# Mutational analysis of an antibody Fv designed against a DUF2922 domain

The starting design was an antibody Fv set against the helices and strands of a DUF2922 domain-containing protein from a Bacilli bacterium. All structures and effects on binding described here are a model's predictions, presumably reasonable but never measured.

Target sequence: METIKLQLVFETANGGTYSLYVDNPISAIAEAQTEIMDFANAITDNGVITTKNGKLVALKGVNIISRTVTPVEME

Starting design: VH: QVQLVESGGGLVKPGGSLRLSCAASGFTFSDDYMSWVRQAPGKGLEWVGRIKDKANGYTTDYAAPVKGRFTFSRDDSKNTLYLQMSSLKTEDTALYYCTTFGIDVDSDGGEYAYWGQGTLVTVSS VL: DIQMTQSPSSLSASVGDRVTITCRASQSISFFLNWYQQKPGKAPKFLIYAASNLAGGVPSRFRGSGSGTDFTLTISSLQPEDFATYYCQQFFKAPWTFGQGTKVEIK

Structure prediction before any mutation:
């Protein structure tokens, strides 16, 4: 079974980073760069997430994380 | 533990004024943006407005139905949020919740939006 | 303003049932959707943020999904404590509007 997450890595106001995860992102993510930037800007501009290191202030990176579980057949 | 305690609700006639308070504890109040959310009896939730922190100039934004009539302020030295209401209308009748704006991650091992229990404002002739 | 429309407005279900509640935004809000649970006489309780992320302490029978304009909250096996009103809220842009609520009642 494969699971895919979009990871958005943000800088925080007082140093450090925070990662926000989006489950099962759409397959056209490379074509959605503008939508990802609009999403990230809305998070930082509106101050909607607060961490122990302050609010999110800038998008630092975007990653695709995939995880595959292959069951071992047991007798 | 986080607490938000609203006070100042009551019965007031249309056109009147009322000031609500929200006392905060258990988190760094001065670092959070704050909101008021209201709920008319038997109805759904309605966002009223948001006030930012000191670093962002305490700027405010309001929902259209209350703009020009409601004013948010905060006193970070007292950990207190205020809502000044004026020109009250019967449609302002609601339970008024004090909330943090957005979500707070990493507090108590979870992601939370903190809410008080609300204070009731009744606007009636 | 972004209108949030929940469906159904109310439903009746039995303990153990799978319950699905939908929330539709009048324009794309990407993944900026929260879900709340509210019991009578209580403040709303935060359930899910960014469409699919469970808040700490929320049982795994709750699941959020969707993006863009169409979102769902699913309760895989309804428990007695799940009878409540559920609200979605967009927080993509001001005003940060709520849906009208979905009341889940015991059948």
């Amino acid at each position: 079974m494969e699971t895919i997450k979009l990871q958005l890595v943000f800088e925080t106001a007082n140093g450090g980073t925070y990662s926000l995860y989006v489950d099962n992102p759409i397959s056209a993510i490379a074509e959605a760069q503008t939508e990802i930037m609009d999403f990230a800007n809305a998070i930082t501009d509106n101050g909607v997430i607060t961490t122990k290191n302050g609010k999110l202030v800038a998008l630092k990176g975007v990653n695709i994380i995939s995880r595959t579980v292959t069951p071992v057949e047991m007798e | 533990q986080v607490q938000l305690v609203e006070s100042g609700g009551g019965l007031v006639k249309p056109g009147g004024s009322l000031r609500l308070s929200c006392a905060a504890s258990g988190f760094t109040f001065s670092d959070d943006y704050m909101s008021w959310v209201r709920q008319a009896p038997g109805k759904g939730l309605e966002w009223v407005g948001r006030i930012k922190d000191k670093a962002n100039g305490y700027t405010t934004d309001y929902a259209a139905p209350v703009k020009g009539r409601f004013t948010f302020s905060r006193d970070d030295s007292k950990n207190t949020l205020y809502l000044q209401m004026s020109s009250l209308k019967t449609e302002d009748t609601a339970l008024y919740y004090c909330t943090t704006f957005g979500i707070d991650v990493d507090s108590d091992g979870g992601e939370y939006a903190y809410w008080g229990q609300g204070t009731l404002v009744t606007v009636s002739s | 303003d972004i209108q949030m429309t929940q469906s159904p407005s109310s439903l009746s279900a039995s303990v153990g049932d799978r319950v699905t509640i939908t929330c539709r935004a009048s324009q794309s809000i990407s993944f900026f959707l929260n879900w709340y649970q509210q019991k009578p006489g209580k403040a709303p309780k935060f359930l899910i943020y960014a469409a699919s992320n469970l808040a700490g302490g929320v049982p795994s029978r709750f699941r959020g999904s969707g993006s863009g304009t169409d979102f769902t909250l699913t309760i895989s096996s309804l428990q007695p404590e799940d009878f409540a009103t559920y609200y979605c809220q967009q927080f993509f842009k001001a005003p940060w509007t709520f849906g009208q609520g979905t009341k889940v009642e015991i059948k």

Residues are numbered sequentially along each chain, not by an antibody scheme. The heavy-chain CDR-H3 loop ran along the target's V48–T51 segment, with I103 and V105 making backbone hydrogen bonds to it and F101 resting on V48. Heavy-chain Y33 lay against target G47 and K55, and heavy-chain R50 bonded to the backbone of target N46.

Light-chain S30, F31 and F32 gathered around the target's helical F39, while F91, F92 and W96 covered target V48, A42 and N46. Light-chain Y49, a framework residue, met target Y18 and L20. Each candidate was made from the current lead, initially this design, and compared with it.

## 1. Heavy-chain I103E and light-chain A50S

As a result of heavy-chain I103E and light-chain A50S, predicted affinity decreased. I103 had rested on target I49 while bonding to the backbone of V48 and T50, whereas A50 had no consistent contact. The candidate could not be placed with confidence, so its contacts are unknown. A carboxylate beside nonpolar I49 is a plausible cause, although the mutations were not separated. Neither was kept.

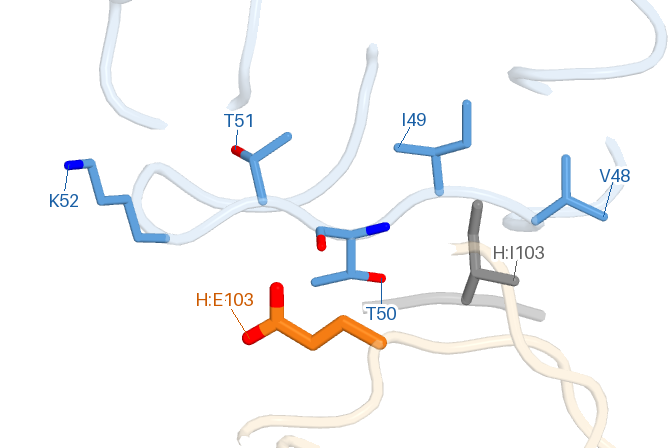
Heavy-chain I103E near target V48, I49 and T50, with the old side chain gray, the new one orange and the target's residues blue. Each close-up shows one of several predicted models, with close polar atoms joined by dashes; the text counts only contacts that most of the models share.

## 2. Heavy-chain D106T and light-chain Y49L

According to the structural model, heavy-chain D106T with light-chain Y49L left binding about the same. D106 had only grazed target T51 and K52, and threonine made no lasting contact. Leucine at light-chain 49 gave up the hydrogen bond to target Y18 but kept L20 and reached I49, both suitable nonpolar partners.

Elsewhere, heavy-chain D31 and D53 engaged target K55, while CDR-H3 lost some backbone pairing and light-chain F92 left target A42. These shifts may have cancelled out, and the current lead was unchanged.

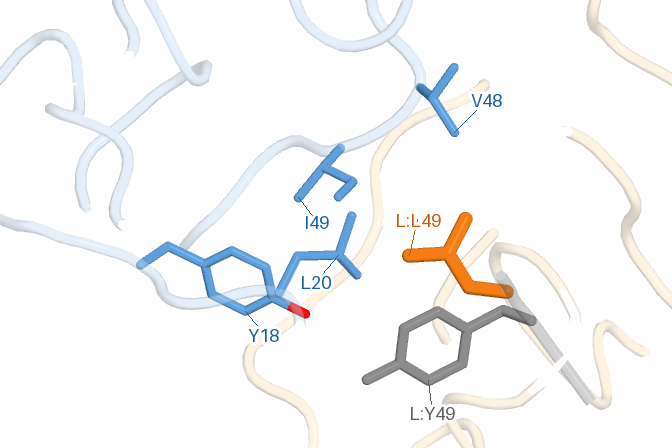
Light-chain Y49L beside target Y18, L20 and I49.

## 3. Heavy-chain D32W

In short, heavy-chain D32W likely made no difference to predicted binding. The aspartate in CDR-H1 had been at the fringe of target T50 and K55, and tryptophan found no stable partner. Its large ring apparently had nothing to bury against, and it was not adopted.

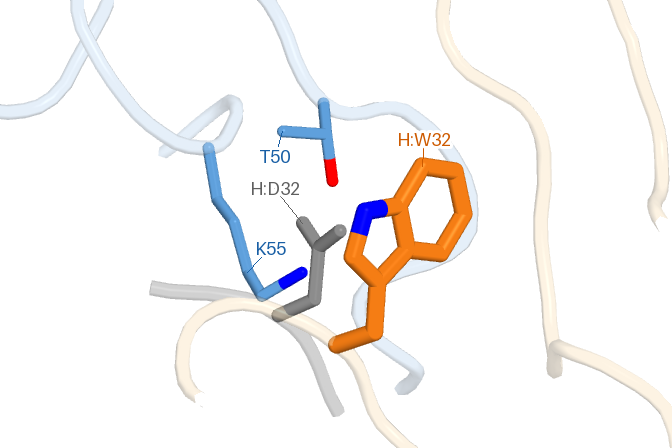
Heavy-chain D32W with target T50 and K55.

## 4. Heavy-chain D104Q and light-chain S30N/F31H

Heavy-chain D104Q with light-chain S30N/F31H appeared to improve predicted binding. The longer, neutral Q104 settled against target T50, which aspartate had only brushed. In CDR-L1, N30 preserved the contact with target F39, and H31 kept a flat ring against V22 and F39. Heavy-chain E111 also reached target Y18, although light-chain F92 lost its contact with A42 and its bond to N46.

Closer packing on T50 may have helped, but no single mutation can be credited. All were carried forward as the current lead.

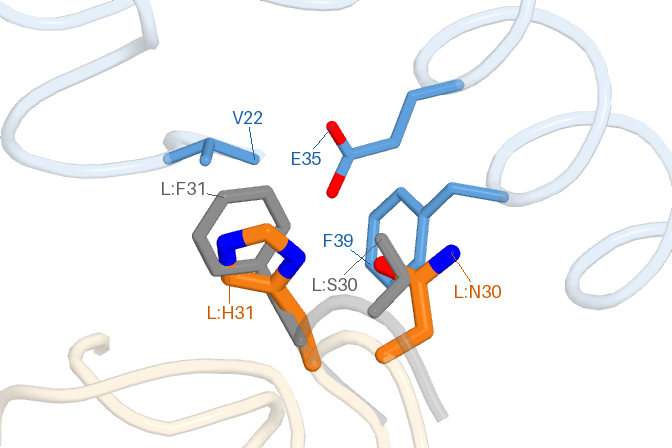
Light-chain S30N/F31H near target V22, E35 and F39.

## 5. Heavy-chain I103L and light-chain F32E/S52N

When heavy-chain I103L and light-chain F32E/S52N were introduced, the prediction was much looser binding. Previously, I103 had lain along target V48–T50, F32 had covered F39, A42 and I43, and S52 had touched D23. No reliable bound arrangement emerged for the candidate. Charge on that hydrophobic helix face is a likely liability, though leucine's different branching in CDR-H3, or the asparagine, could have contributed. The candidate was discarded.

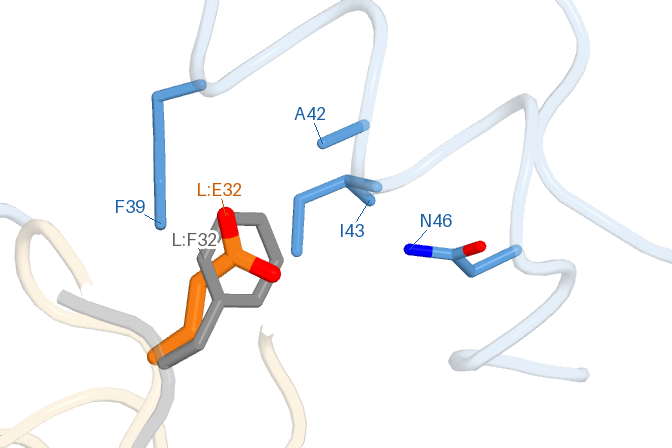
Light-chain F32E, laid onto the earlier design's pose, with target F39, A42 and I43.

## 6. Light-chain S52E

Light-chain S52E lowered the predicted affinity. Serine in CDR-L2 had sat against target D23, and glutamate did too, bringing like charges together. Light-chain N53 also lost its hydrogen bond to the backbone of target Y21, and heavy-chain E111 left Y18. Repulsion probably disturbed this edge of the interface, so serine was retained.

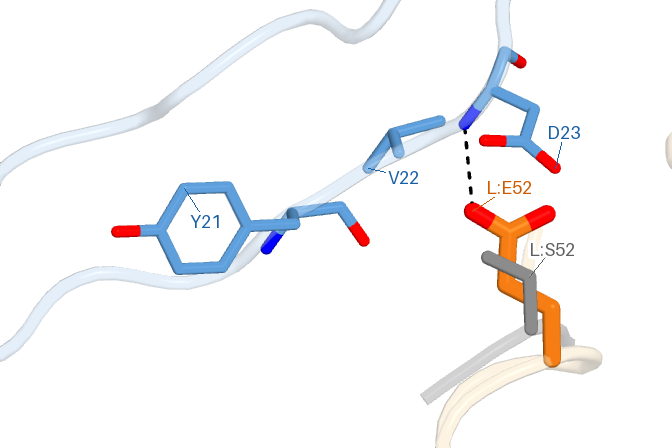
Light-chain S52E beside target Y21, V22 and D23.

## 7. Light-chain Y49E

The model indicated that light-chain Y49E decreased binding. Tyrosine had bonded to target Y18 and leaned on L20, whereas the glutamate candidate had no dependable pose. Since leucine had been tolerated in candidate 2, the position seems to need nonpolar bulk more than the hydroxyl. The current lead kept Y49.

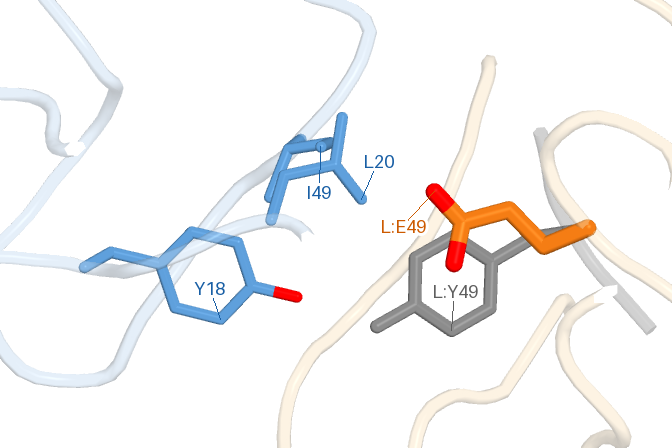
Light-chain Y49E with target Y18, L20 and I49.

## 8. Heavy-chain Y33E/V105L and light-chain N53F

For heavy-chain Y33E/V105L with light-chain N53F, the forecast was likely worse binding. Y33 had covered target G47 and K55, V105 had fitted against Y18 and T51 while pairing with T50, and N53 had bonded to the Y21 backbone. The new contacts could not be determined. Losing the tyrosine ring, lengthening the valine and removing a hydrogen-bonding side chain were all possible causes. None was carried forward.

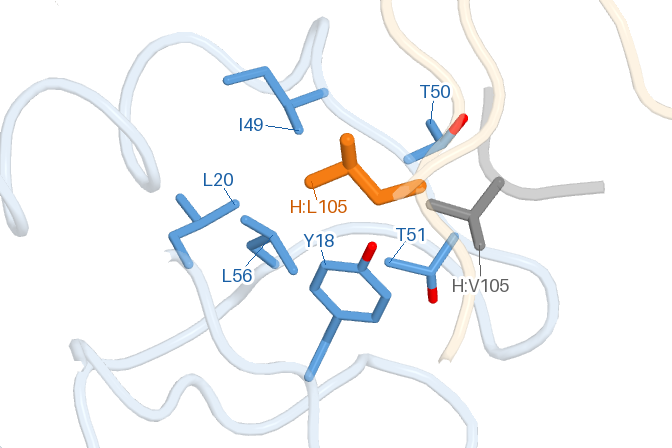
Heavy-chain V105L among target Y18, L20, T50 and T51.

## 9. Heavy-chain Y33R

Heavy-chain Y33R appeared to impair predicted binding severely. The tyrosine's contacts with target G47 and K55 gave way to an uncertain placement of the whole Fv. Arginine might be repelled by K55, but the opposite charge had also featured in a weaker design, candidate 8. A need for a neutral ring over the glycine and the lysine's hydrocarbon stem would fit both results. Y33 stayed.

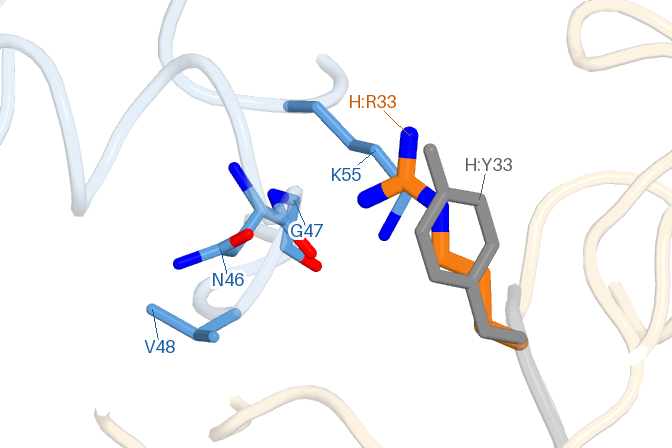
Heavy-chain Y33R, laid onto the earlier design's pose, near target G47 and K55.

## 10. Heavy-chain V105H and light-chain Y49Q

With heavy-chain V105H and light-chain Y49Q introduced, the model gave far looser binding. V105 had sat between target Y18 and T51, and Y49 had met Y18 and L20, so both mutations altered the surroundings of Y18. The candidate could not be positioned reliably. Polar replacements may have suited this largely nonpolar patch poorly, though their shares of the loss are unknown. Both were rejected.

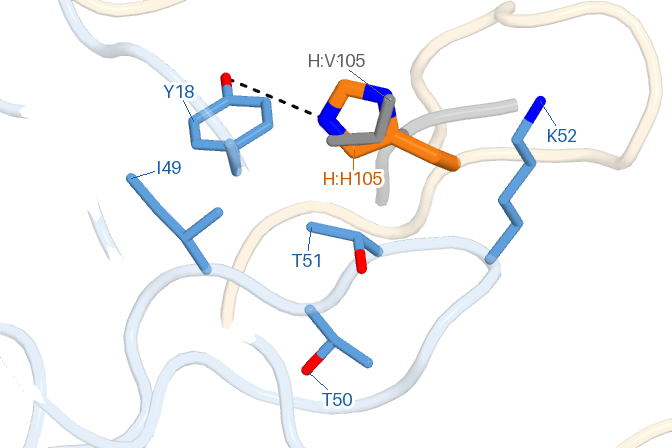
Heavy-chain V105H near target Y18, T50 and T51.

## 11. Light-chain F32I/N53H

After light-chain F32I/N53H, predicted affinity held about level. Isoleucine stayed on target F39 and A42 but no longer reached I43. Histidine preserved the hydrogen bond to the target's Y21 backbone and added packing on L20. Heavy-chain R50 and light-chain F91 gained bonds to target N46, and heavy-chain F101 reached G47, while heavy-chain E111 left Y18. An aromatic ring at light-chain 32 thus seemed dispensable, but the current lead was not replaced.

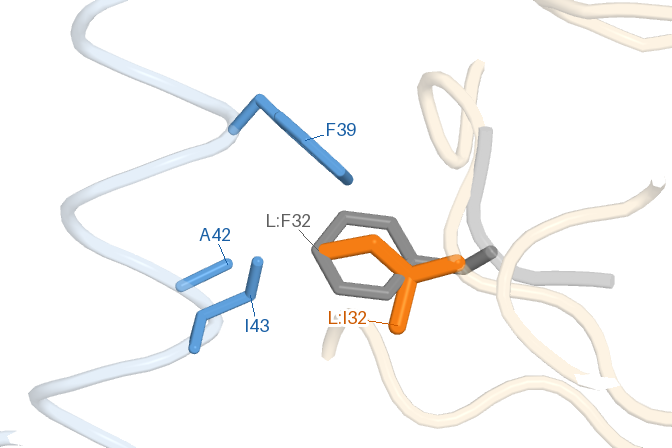
Light-chain F32I against target F39, A42 and I43.

## 12. Heavy-chain D31I/D32S

According to the model, heavy-chain D31I/D32S increased binding. D31 had been only marginally in contact with target T50 and K55, whereas isoleucine packed against T50 and bonded to K55 through its own backbone. D32 had formed a salt bridge with K55 in the current lead, and serine merely skirted the site.

Nonpolar contact with the threonine may have outweighed an exposed ion pair, although neither mutation was tested alone. The pair was carried forward as the current lead.

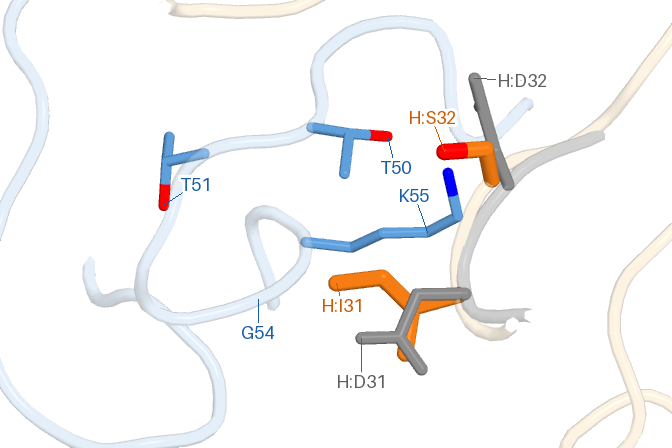
Heavy-chain D31I/D32S beside target T50 and K55.

## 13. Light-chain S52Y/F92K

The prediction for light-chain S52Y/F92K was, briefly, likely worse binding. S52 had been just within reach of target Y21 and D23, and tyrosine packed on V22 and D23. F92 had scarcely met target N46, to which K92 made a backbone hydrogen bond. These added contacts do not explain the decline, and neither mutation was kept.

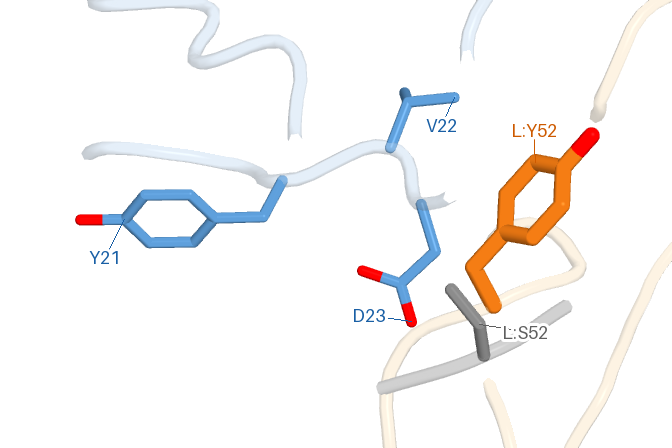
Light-chain S52Y with target Y21, V22 and D23.

## 14. Light-chain F91I

Light-chain F91I appeared to have no effect on predicted binding. Phenylalanine and isoleucine both rested on target V48, suggesting that either hydrophobic side chain could serve this CDR-L3 contact. The current lead retained F91.

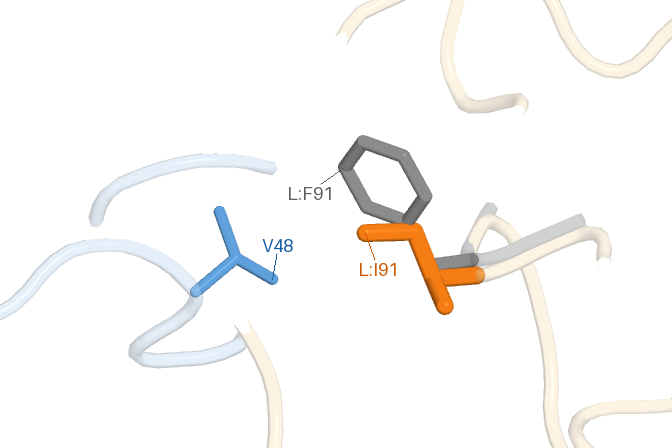
Light-chain F91I against target V48.

## 15. Light-chain F32A

Introducing light-chain F32A gave tighter binding in the model. Phenylalanine had spanned target F39, A42 and I43, while alanine touched only F39. However, light-chain F91 now reached F39 and I43 and bonded to N46 through its backbone, although heavy-chain E111 lost its packing on Y18.

Removing the ring probably let CDR-L3 settle closer to the helix. This would fit the earlier variants, since isoleucine freed less room and glutamate brought charge. The mutation was kept.

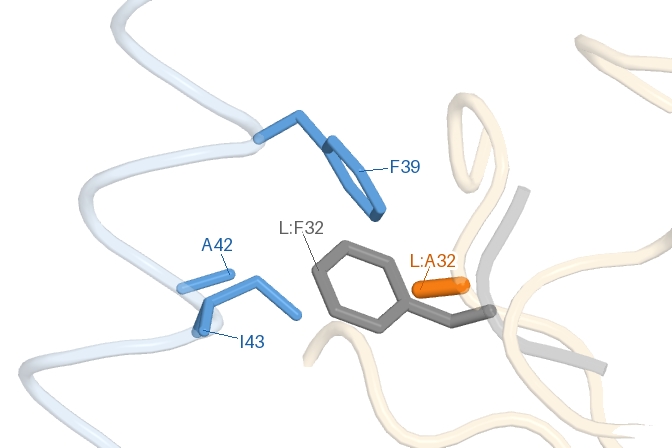
Light-chain F32A with target F39, A42 and I43.

## The final design and the target's preferences

Candidate 15 was the best overall, with a confidently modelled interface and far better predicted binding than the start. It carried heavy-chain D31I/D32S/D104Q and light-chain S30N/F31H/F32A.

Final design: VH: QVQLVESGGGLVKPGGSLRLSCAASGFTFSISYMSWVRQAPGKGLEWVGRIKDKANGYTTDYAAPVKGRFTFSRDDSKNTLYLQMSSLKTEDTALYYCTTFGIQVDSDGGEYAYWGQGTLVTVSS VL: DIQMTQSPSSLSASVGDRVTITCRASQSINHALNWYQQKPGKAPKFLIYAASNLAGGVPSRFRGSGSGTDFTLTISSLQPEDFATYYCQQFFKAPWTFGQGTKVEIK

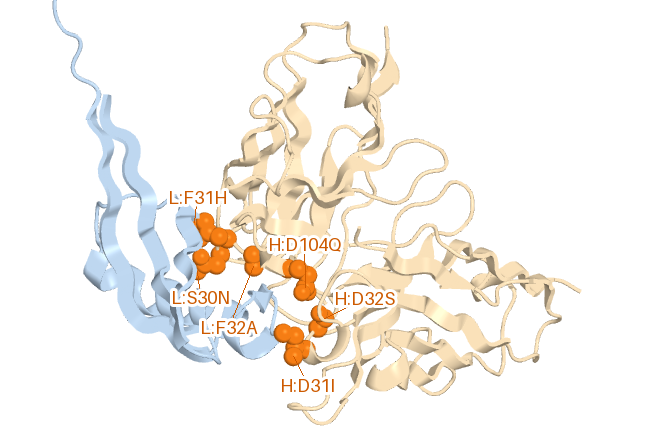
The final complex, with the target pale blue, the binder pale orange and side chains that differ from the start shown as orange spheres.

On the heavy-chain side, the predictions favored backbone pairing with target V48 and T50, supported by the branched hydrophobes I103 and V105 and flanked by F101 and a neutral ring at Y33. Around target T50, they preferred uncharged packing residues, I31 and Q104, to aspartates, though both arrived with other mutations.

On the light-chain side, they favored a small residue at 32, leaving F91 room to cover target F39, I43 and V48. Position 49 suited tyrosine or leucine against target L20, and 53 a hydrogen-bond donor for the Y21 backbone. In the final model, light-chain N30 and H31 combined packing on target F39 with bonds to the E35 and D23 backbones, while heavy-chain R50 and light-chain F91, F92 and W96 surrounded target N46.

The predictions most clearly disfavored arginine at heavy-chain 33 and glutamate at light-chain 49 or 52. Less certainly, they argued against charge at heavy-chain 103 or light-chain 32, and against larger residues at heavy-chain 105. Overall, they favored close, uncharged contact with the target's hydrophobic patches and hydrogen bonds to its backbone over added bulk or charge.